The target was an Ig-like C2-type domain of human PXDNL, a probable oxidoreductase. The site lay along its N-terminal stretch and a neighbouring strand near its C-terminus, where exposed backbone runs beside hydrophobic side chains.

Target sequence: PKALAVFTQLPQDTSVEVGKNINISCHAQGEPQPIITWNKEGVQITESGKFHVDDEGTLTIYDAGFPDQGRYECVARNSFGLAVTNMFLT

The starting design was a 75-residue minibinder: MKKTNNVTLYVGLPIELDDEEILEQVLDFQRRLKENFGDVFEYDEEEIRAKIEEEREKDPEDGYVVFEFRVTYDD

A model of the two together, with the target as the first chain:
């Protein structure tokens, strides 16, 4: 069976607290099971010492600061299509 | 104290799908979205068909027919 990626947990707007790690959840279901990726200000986030995306779709921002403020997009994609939503880190 | 969230999301389906498959998948998507969150603006079939035609006339470069959905939910 084919099924579009549908969000089961949407990310929420969050405030920066300097020096803390931030976890932003974004989960989806579909057939095939979707892959979650994240964009910051339109640029795809890649693994680094600053960012981690786990296999469930949770984005972790380490040692948050004011430069981390902005618009983040969660993209859930499978071979059948994609779904996109946004949140703000302020 | 409860917080109400208003979220806009987008779904894209490949333009290679025929109109009836896009329609069925969008109806299924919004039913599933409503099951997950409860308060979802829903399109009727006629609105979905009109959007499909509109999007195809744009000849989208990324190859997707795109629908916008709005979701309201409490924490």
């Amino acid at each position: 069976p084919k099924a579009l990626a549908v969000f089961t947990q949407l990310p929420q707007d969050t405030s920066v607290e300097v020096g803390k790690n931030i976890n932003i959840s974004c989960h989806a279901q579909g057939e095939p099971q979707p892959i979650i990726t994240w964009n910051k200000e339109g640029v795809q986030i890649t693994e680094s010492g600053k960012f981690h995306v786990d296999d469930e779709g949770t984005l972790t921002i380490y040692d948050a600061g004011f430069p981390d403020q902005g618009r983040y997009e969660c993209v859930a994609r499978n071979s059948f299509g994609l779904a996109v939503t946004n949140m703000f880190l302020t | 104290m409860k917080k109400t969230n208003n979220v806009t999301l987008y779904v894209g389906l490949p333009i290679e799908l025929d109109d009836e498959e896009i329609l069925e998948q969008v109806l299924d998507f919004q039913r599933r979205l409503k099951e997950n969150f409860g308060d979802v603006f829903e399109y009727d079939e006629e609105e979905i068909r009109a959007k499909i035609e509109e999007e195809r006339e744009k000849d989208p470069e990324d190859g997707y027919v795109v629908f916008e959905f709005r979701v309201t939910y409490d924490d």

Its first strand paired with the target backbone around L82 and V84, while its first helix covered target L4 and V6. Structures and binding effects here were computed, not measured, and are at best plausible estimates.

## Mutant 1: Y10V + E21W + R32F

Binder Y10 paired backbones with target V84, E21 formed a salt bridge with target K2, and R32 hydrogen-bonded to the backbone of target L4 and Q29. The mutant came out far behind the start in the prediction. No reliable binding arrangement emerged. Phenylalanine cannot donate arginine's hydrogen bonds, but any of the three mutations could have been responsible.

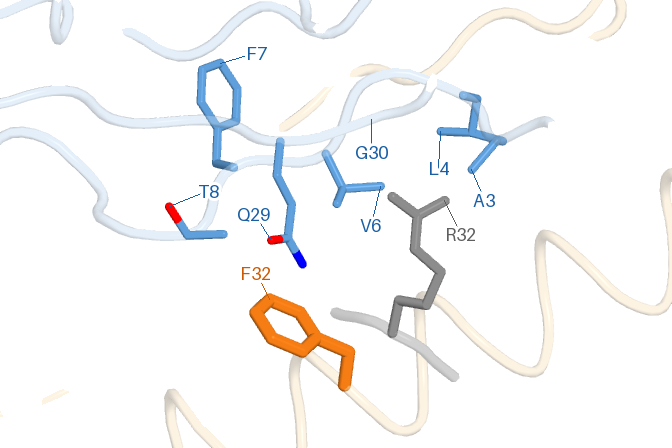
Binder R32F near target L4, V6 and Q29, with the old side chain gray, the new one orange and target residues blue. Only one of the repeated predictions is pictured each time, with dashes for its possible hydrogen bonds; the description keeps to bonds found in a majority of the models.

## Mutant 2: N36G + Y64F

Binder N36, on the helix, hydrogen-bonded to the target F7 backbone, and Y64, on the second strand, to target R77. The modelled interface deteriorated. G36 made no lasting contact and F64 kept only its packing against target L82, so the two lost hydrogen bonds were the likely cost.

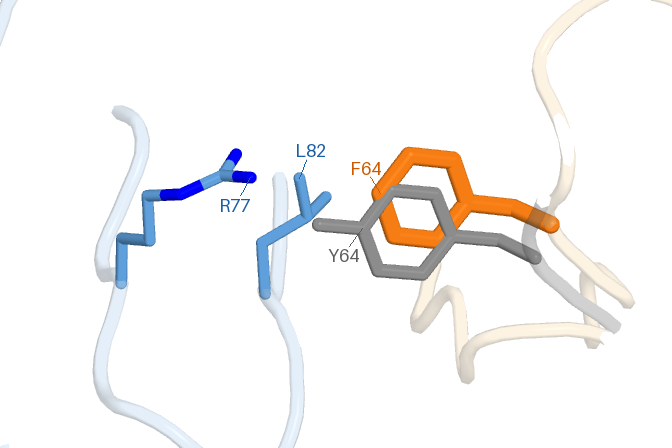
Binder Y64F with target R77 and L82.

## Mutant 3: L9E + F29N + F37Y + Y73L

These binder residues all rested on hydrophobic parts of the target: L9 on F7, F29 on L4 and V6, F37 along F7 to L10, and Y73 on L10. In the prediction, the mutant fell behind. E9 and Y37 found target backbone hydrogen bonds, but N29 only grazed the surface and binder R32 lost its hydrogen bonds, probably a poor trade.

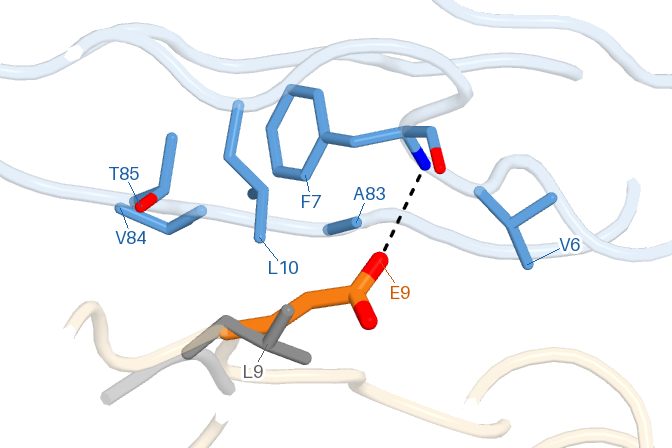
Binder L9E with target F7, A83 and T85.

## Mutant 4: G12K + L17M

Binder G12 paired backbones with target L82, while loop residue L17 had no consistent contact. The modelled interface improved, and both mutations were carried forward. K12 kept the pairing and added packing against target L82, plausibly through lysine's long aliphatic stem. M17 merely brushed target F80.

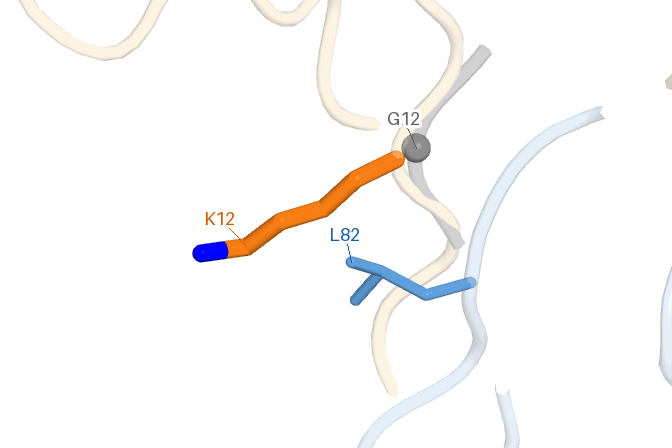
Binder G12K with target L82.

## Mutant 5: L9Y + N36T

Binder L9 lay against target F7 and T85, and N36 bonded to the target F7 backbone. This pair came out far behind the best design so far in the prediction. The binder sat differently, with Y9 at target A5 and A83, and T36 scarcely reaching the target. A bulkier strand residue, a lost helix anchor or both may have displaced it.

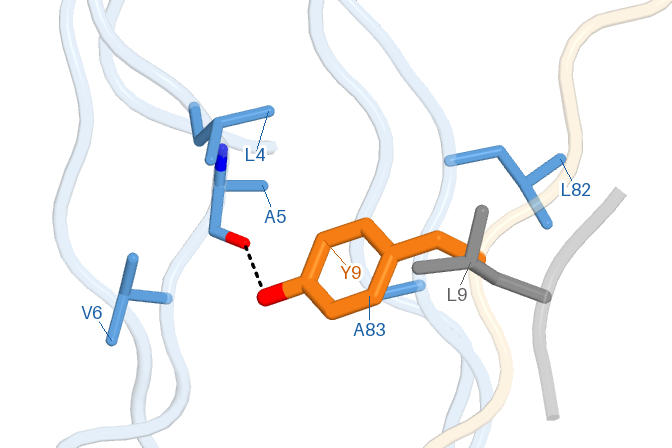
Binder L9Y with target A5 and A83, the old binder superimposed on the new pose.

## Mutant 6: L9E + L13F + F29A

Binder L9 touched target F7 and T85, loop residue L13 touched target L4, and F29 covered target L4 to V6 and A83. The modelled interface deteriorated. F13 still met target L4, and A29 made little contact. E9 put a charge against target F7 and A83, a plausible penalty, though it was not tested alone.

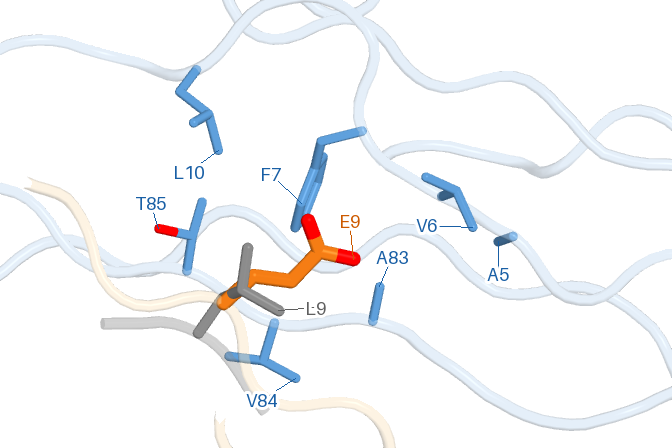
Binder L9E with target F7, A83 and T85.

## Mutant 7: E21L + F29A + L33Q + Y73H

Binder E21 bridged to target K2, F29 and L33 shared target V6, and Y73 leaned on target L10. The prediction put this mutant about level with the best design so far, which was retained. All four new side chains made only glancing contact. Extra packing by binder L9, Y10 and V11 may have compensated.

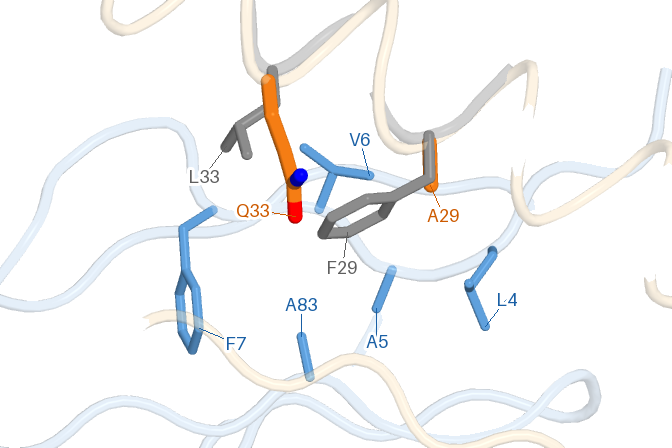
Binder F29A + L33Q with target L4, V6 and F7.

## Mutant 8: N6I + Q25L + F29A

Binder N6, on the first strand, had no regular contact. On the helix, Q25 touched target K2 and L4, and F29 covered the patch around target V6. The mutant came out ahead in the prediction, and all three mutations were kept. I6 stayed clear of the target and A29 touched only its L4, while L25 and M17 now packed against its F80. Better burial of that aromatic ring was a likely contributor.

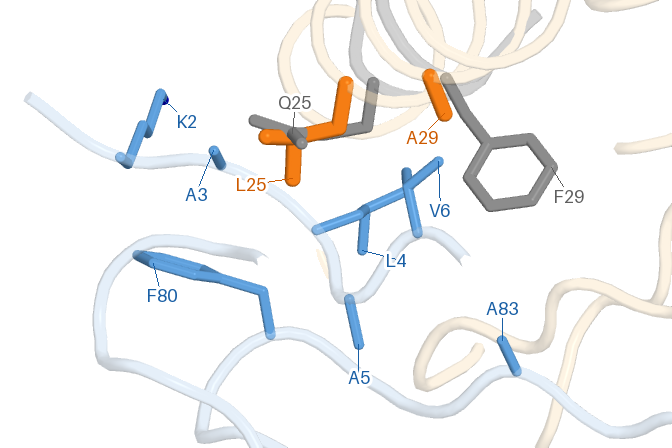
Binder Q25L + F29A with target K2, L4, V6 and F80.

## Mutant 9: K12L + R32V + Y73F

Binder K12 held target L82, R32 bonded to the backbone of target L4 and Q29, and Y73 lay on target L10 and Q12. The modelled interface deteriorated. L12 and F73 preserved their contacts, but V32 offered only packing, and binder N36 also lost its hydrogen bond. That pointed to the helix's polar anchors as the likely cause.

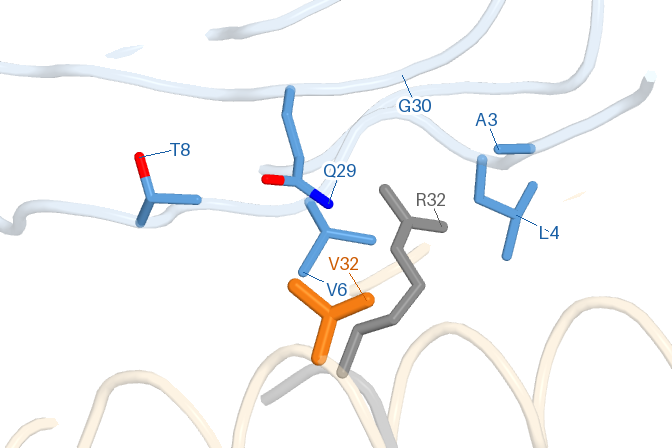
Binder R32V with target L4, V6 and Q29.

## Mutant 10: L13V + E24K + R32Y + N36K

Binder L13 touched target L4, E24 had no stable contact, and R32 and N36 tied the helix to the target backbone. The prediction placed the mutant far behind. V13 and K24 changed little, while Y32 and K36 both packed on target T8 without the old hydrogen bonds. Packing apparently could not replace them.

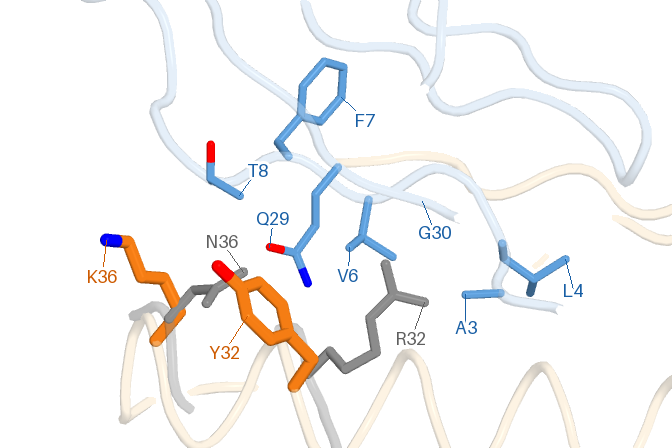
Binder R32Y + N36K with target L4, F7, T8 and Q29.

## Mutant 11: Y10E + L13I + L33D

Binder Y10 paired with target V84, while L13 and L33 rested on target L4 and V6, respectively. The modelled interface deteriorated sharply. E10 and I13 kept their contacts, but D33 hardly reached the target and binder T8 lost its bond to target T85. Glutamine at 33 had been tolerated in mutant 7, so a short, charged side chain beside this nonpolar patch was one suspect.

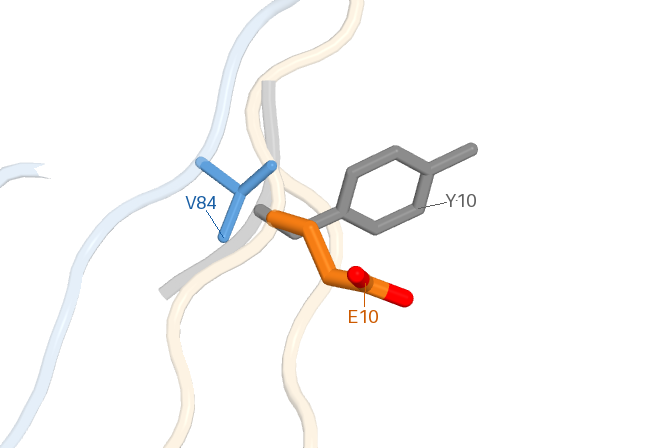
Binder Y10E with target V84.

## Mutant 12: N5Q + D75N

Binder N5, on the first strand, had no persistent contact, and terminal D75 just brushed target Q12. The modelled interface was essentially unchanged, and neither mutation was kept. Both new residues stayed as peripheral as the old ones, although binder Y73 gained a bond to the target L10 backbone.

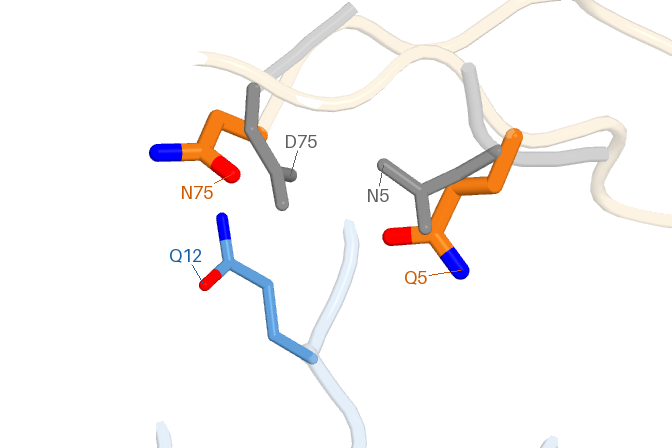
Binder D75N + N5Q with target Q12.

## Mutant 13: V7K + E21A + Y73N

Binder V7 and Y73 both lay on target L10, and E21 bridged to target K2. The mutant finished roughly even in the prediction and was not adopted. K7 added a salt bridge to target D13 and bonds to the backbone of target P11 and N86, while A21 lost contact and N73 released target Q12. Gains and losses may have cancelled.

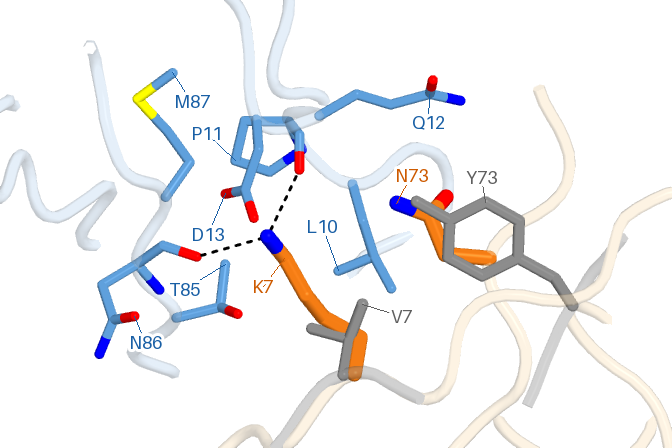
Binder V7K + Y73N with target L10, P11, D13 and N86.

## Mutant 14: L9F + K12R + R32K

Binder L9 touched target F7, K12 paired with target L82, and R32 anchored the helix at target L4 and Q29. Conservative as they were, these mutations came out behind in the prediction. F9 moved to target V6 and A83, R12 paired with target F80, and K32 made no hydrogen bonds. Lysine's charge seemed no substitute for arginine's several donors, though the disturbed strand may also have mattered.

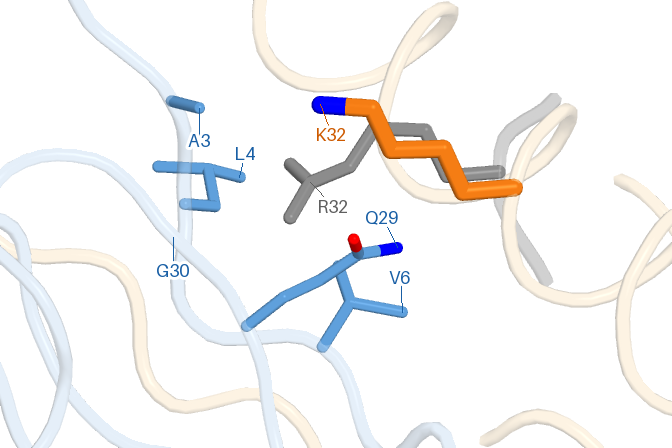
Binder R32K with target L4, V6 and Q29.

## Mutant 15: D18S + E21F + F41E + E68N

Only binder E21 had a steady contact, its salt bridge to target K2. D18 and F41 sat in loops and E68 on the second strand. The modelled interface improved, and all four mutations were carried forward. F21 packed against target K2 and F80, and the first strand gained packing. Covering F80 may have outweighed the lost salt bridge, although the other three mutations, still without contacts, could have acted indirectly.

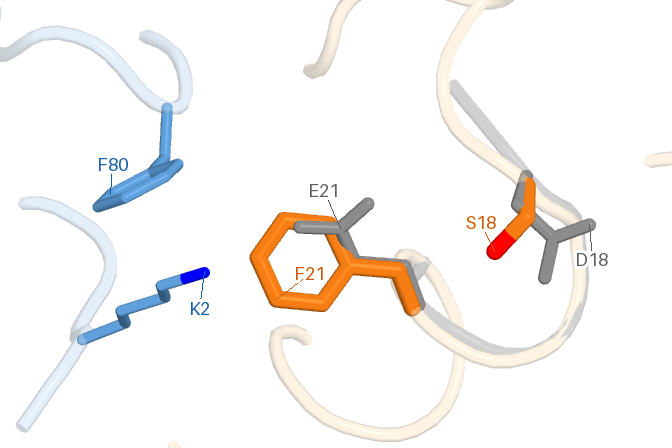
Binder E21F + D18S with target K2 and F80.

## Mutant 16: N5Q + Y10A + D59H

Binder N5 grazed target Q12, Y10 paired with and packed on target V84, and loop residue D59 had no steady partner. The mutant came out ahead in the prediction and became the best design so far. The strand pairing slid by two residues, joining binder T8, A10 and K12 to target V84, L82 and F80. Q5 now bonded to target P11, T85 and N86, and I6 to target T85, while H59 stayed out of contact. N5Q had done little in mutant 12, so the shift, perhaps allowed by the small A10, probably brought it within reach.

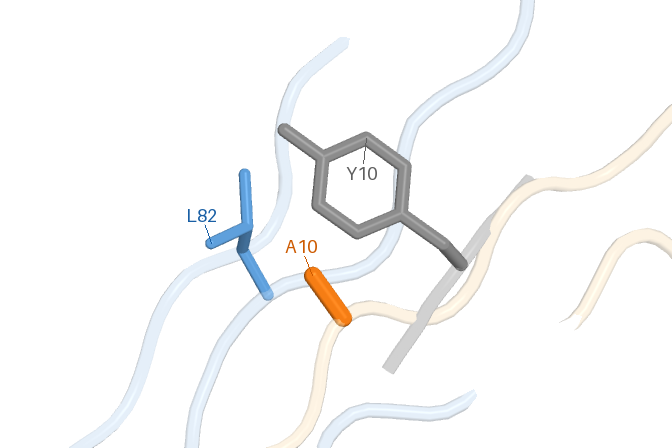
Binder Y10A with target L82, the old binder superimposed on the new pose.

## Mutant 17: I6N + K12G + L25Q

These mutations restored three starting residues. Binder I6 bonded to target T85, K12 engaged target S79 and F80, and L25 covered target K2, L4 and F80. The modelled interface deteriorated. The backbone bonds to target T85 and F80 survived, but G12 lost lysine's other contacts and Q25 touched only target L4. Less cover over F80 was the likely reason.

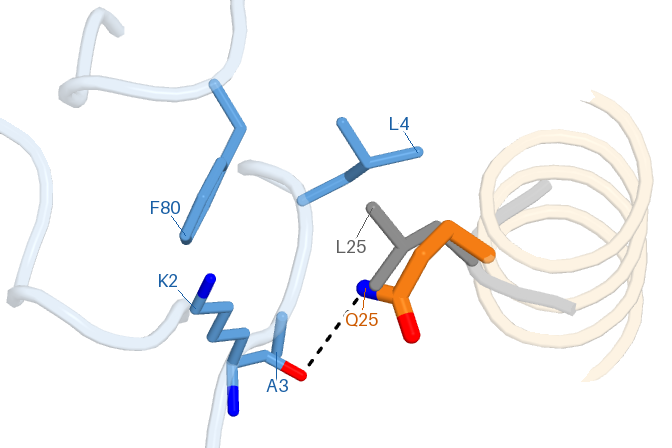
Binder L25Q with target K2, L4 and F80.

## What the predictions favored

Mutant 16 was the best overall, far ahead of the start in the prediction and with a confidently modelled interface: MKKTQIVTLAVKLPIEMSDEFILELVLDAQRRLKENFGDVEEYDEEEIRAKIEEEREKHPEDGYVVFNFRVTYDD

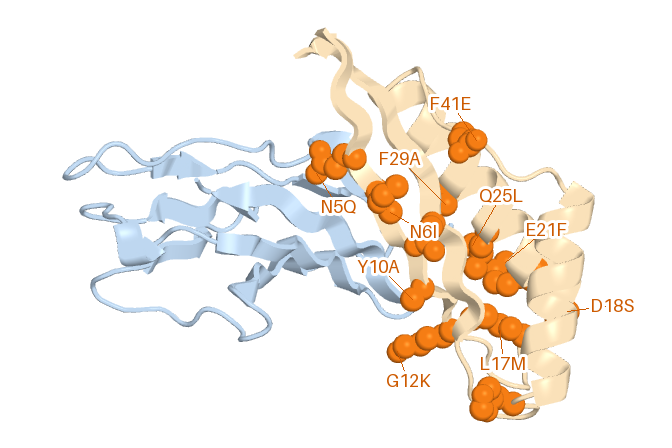
The final complex, with the target pale blue, the binder pale orange and side chains that differ from the start as orange spheres.

The predictions favored a binder strand paired along target F80, L82 and V84, with glutamine at binder position 5, a small residue at 10 and lysine at 12. On the helix, they favored hydrophobic side chains at 21 and 25, toward target K2, L4 and F80, with alanine sufficient at 29. Binder L33 and F37, never changed in a winning mutant, covered target V6 to L10.

Binder R32 and N36 supplied hydrogen bonds to the target backbone, and every mutant replacing either fell behind. So did every mutant replacing binder L9 or L13, although mutations always came in groups and individual blame remained uncertain. The predictions argued for keeping those polar anchors and for avoiding charged or aromatic residues at binder position 9 and aspartate at 33.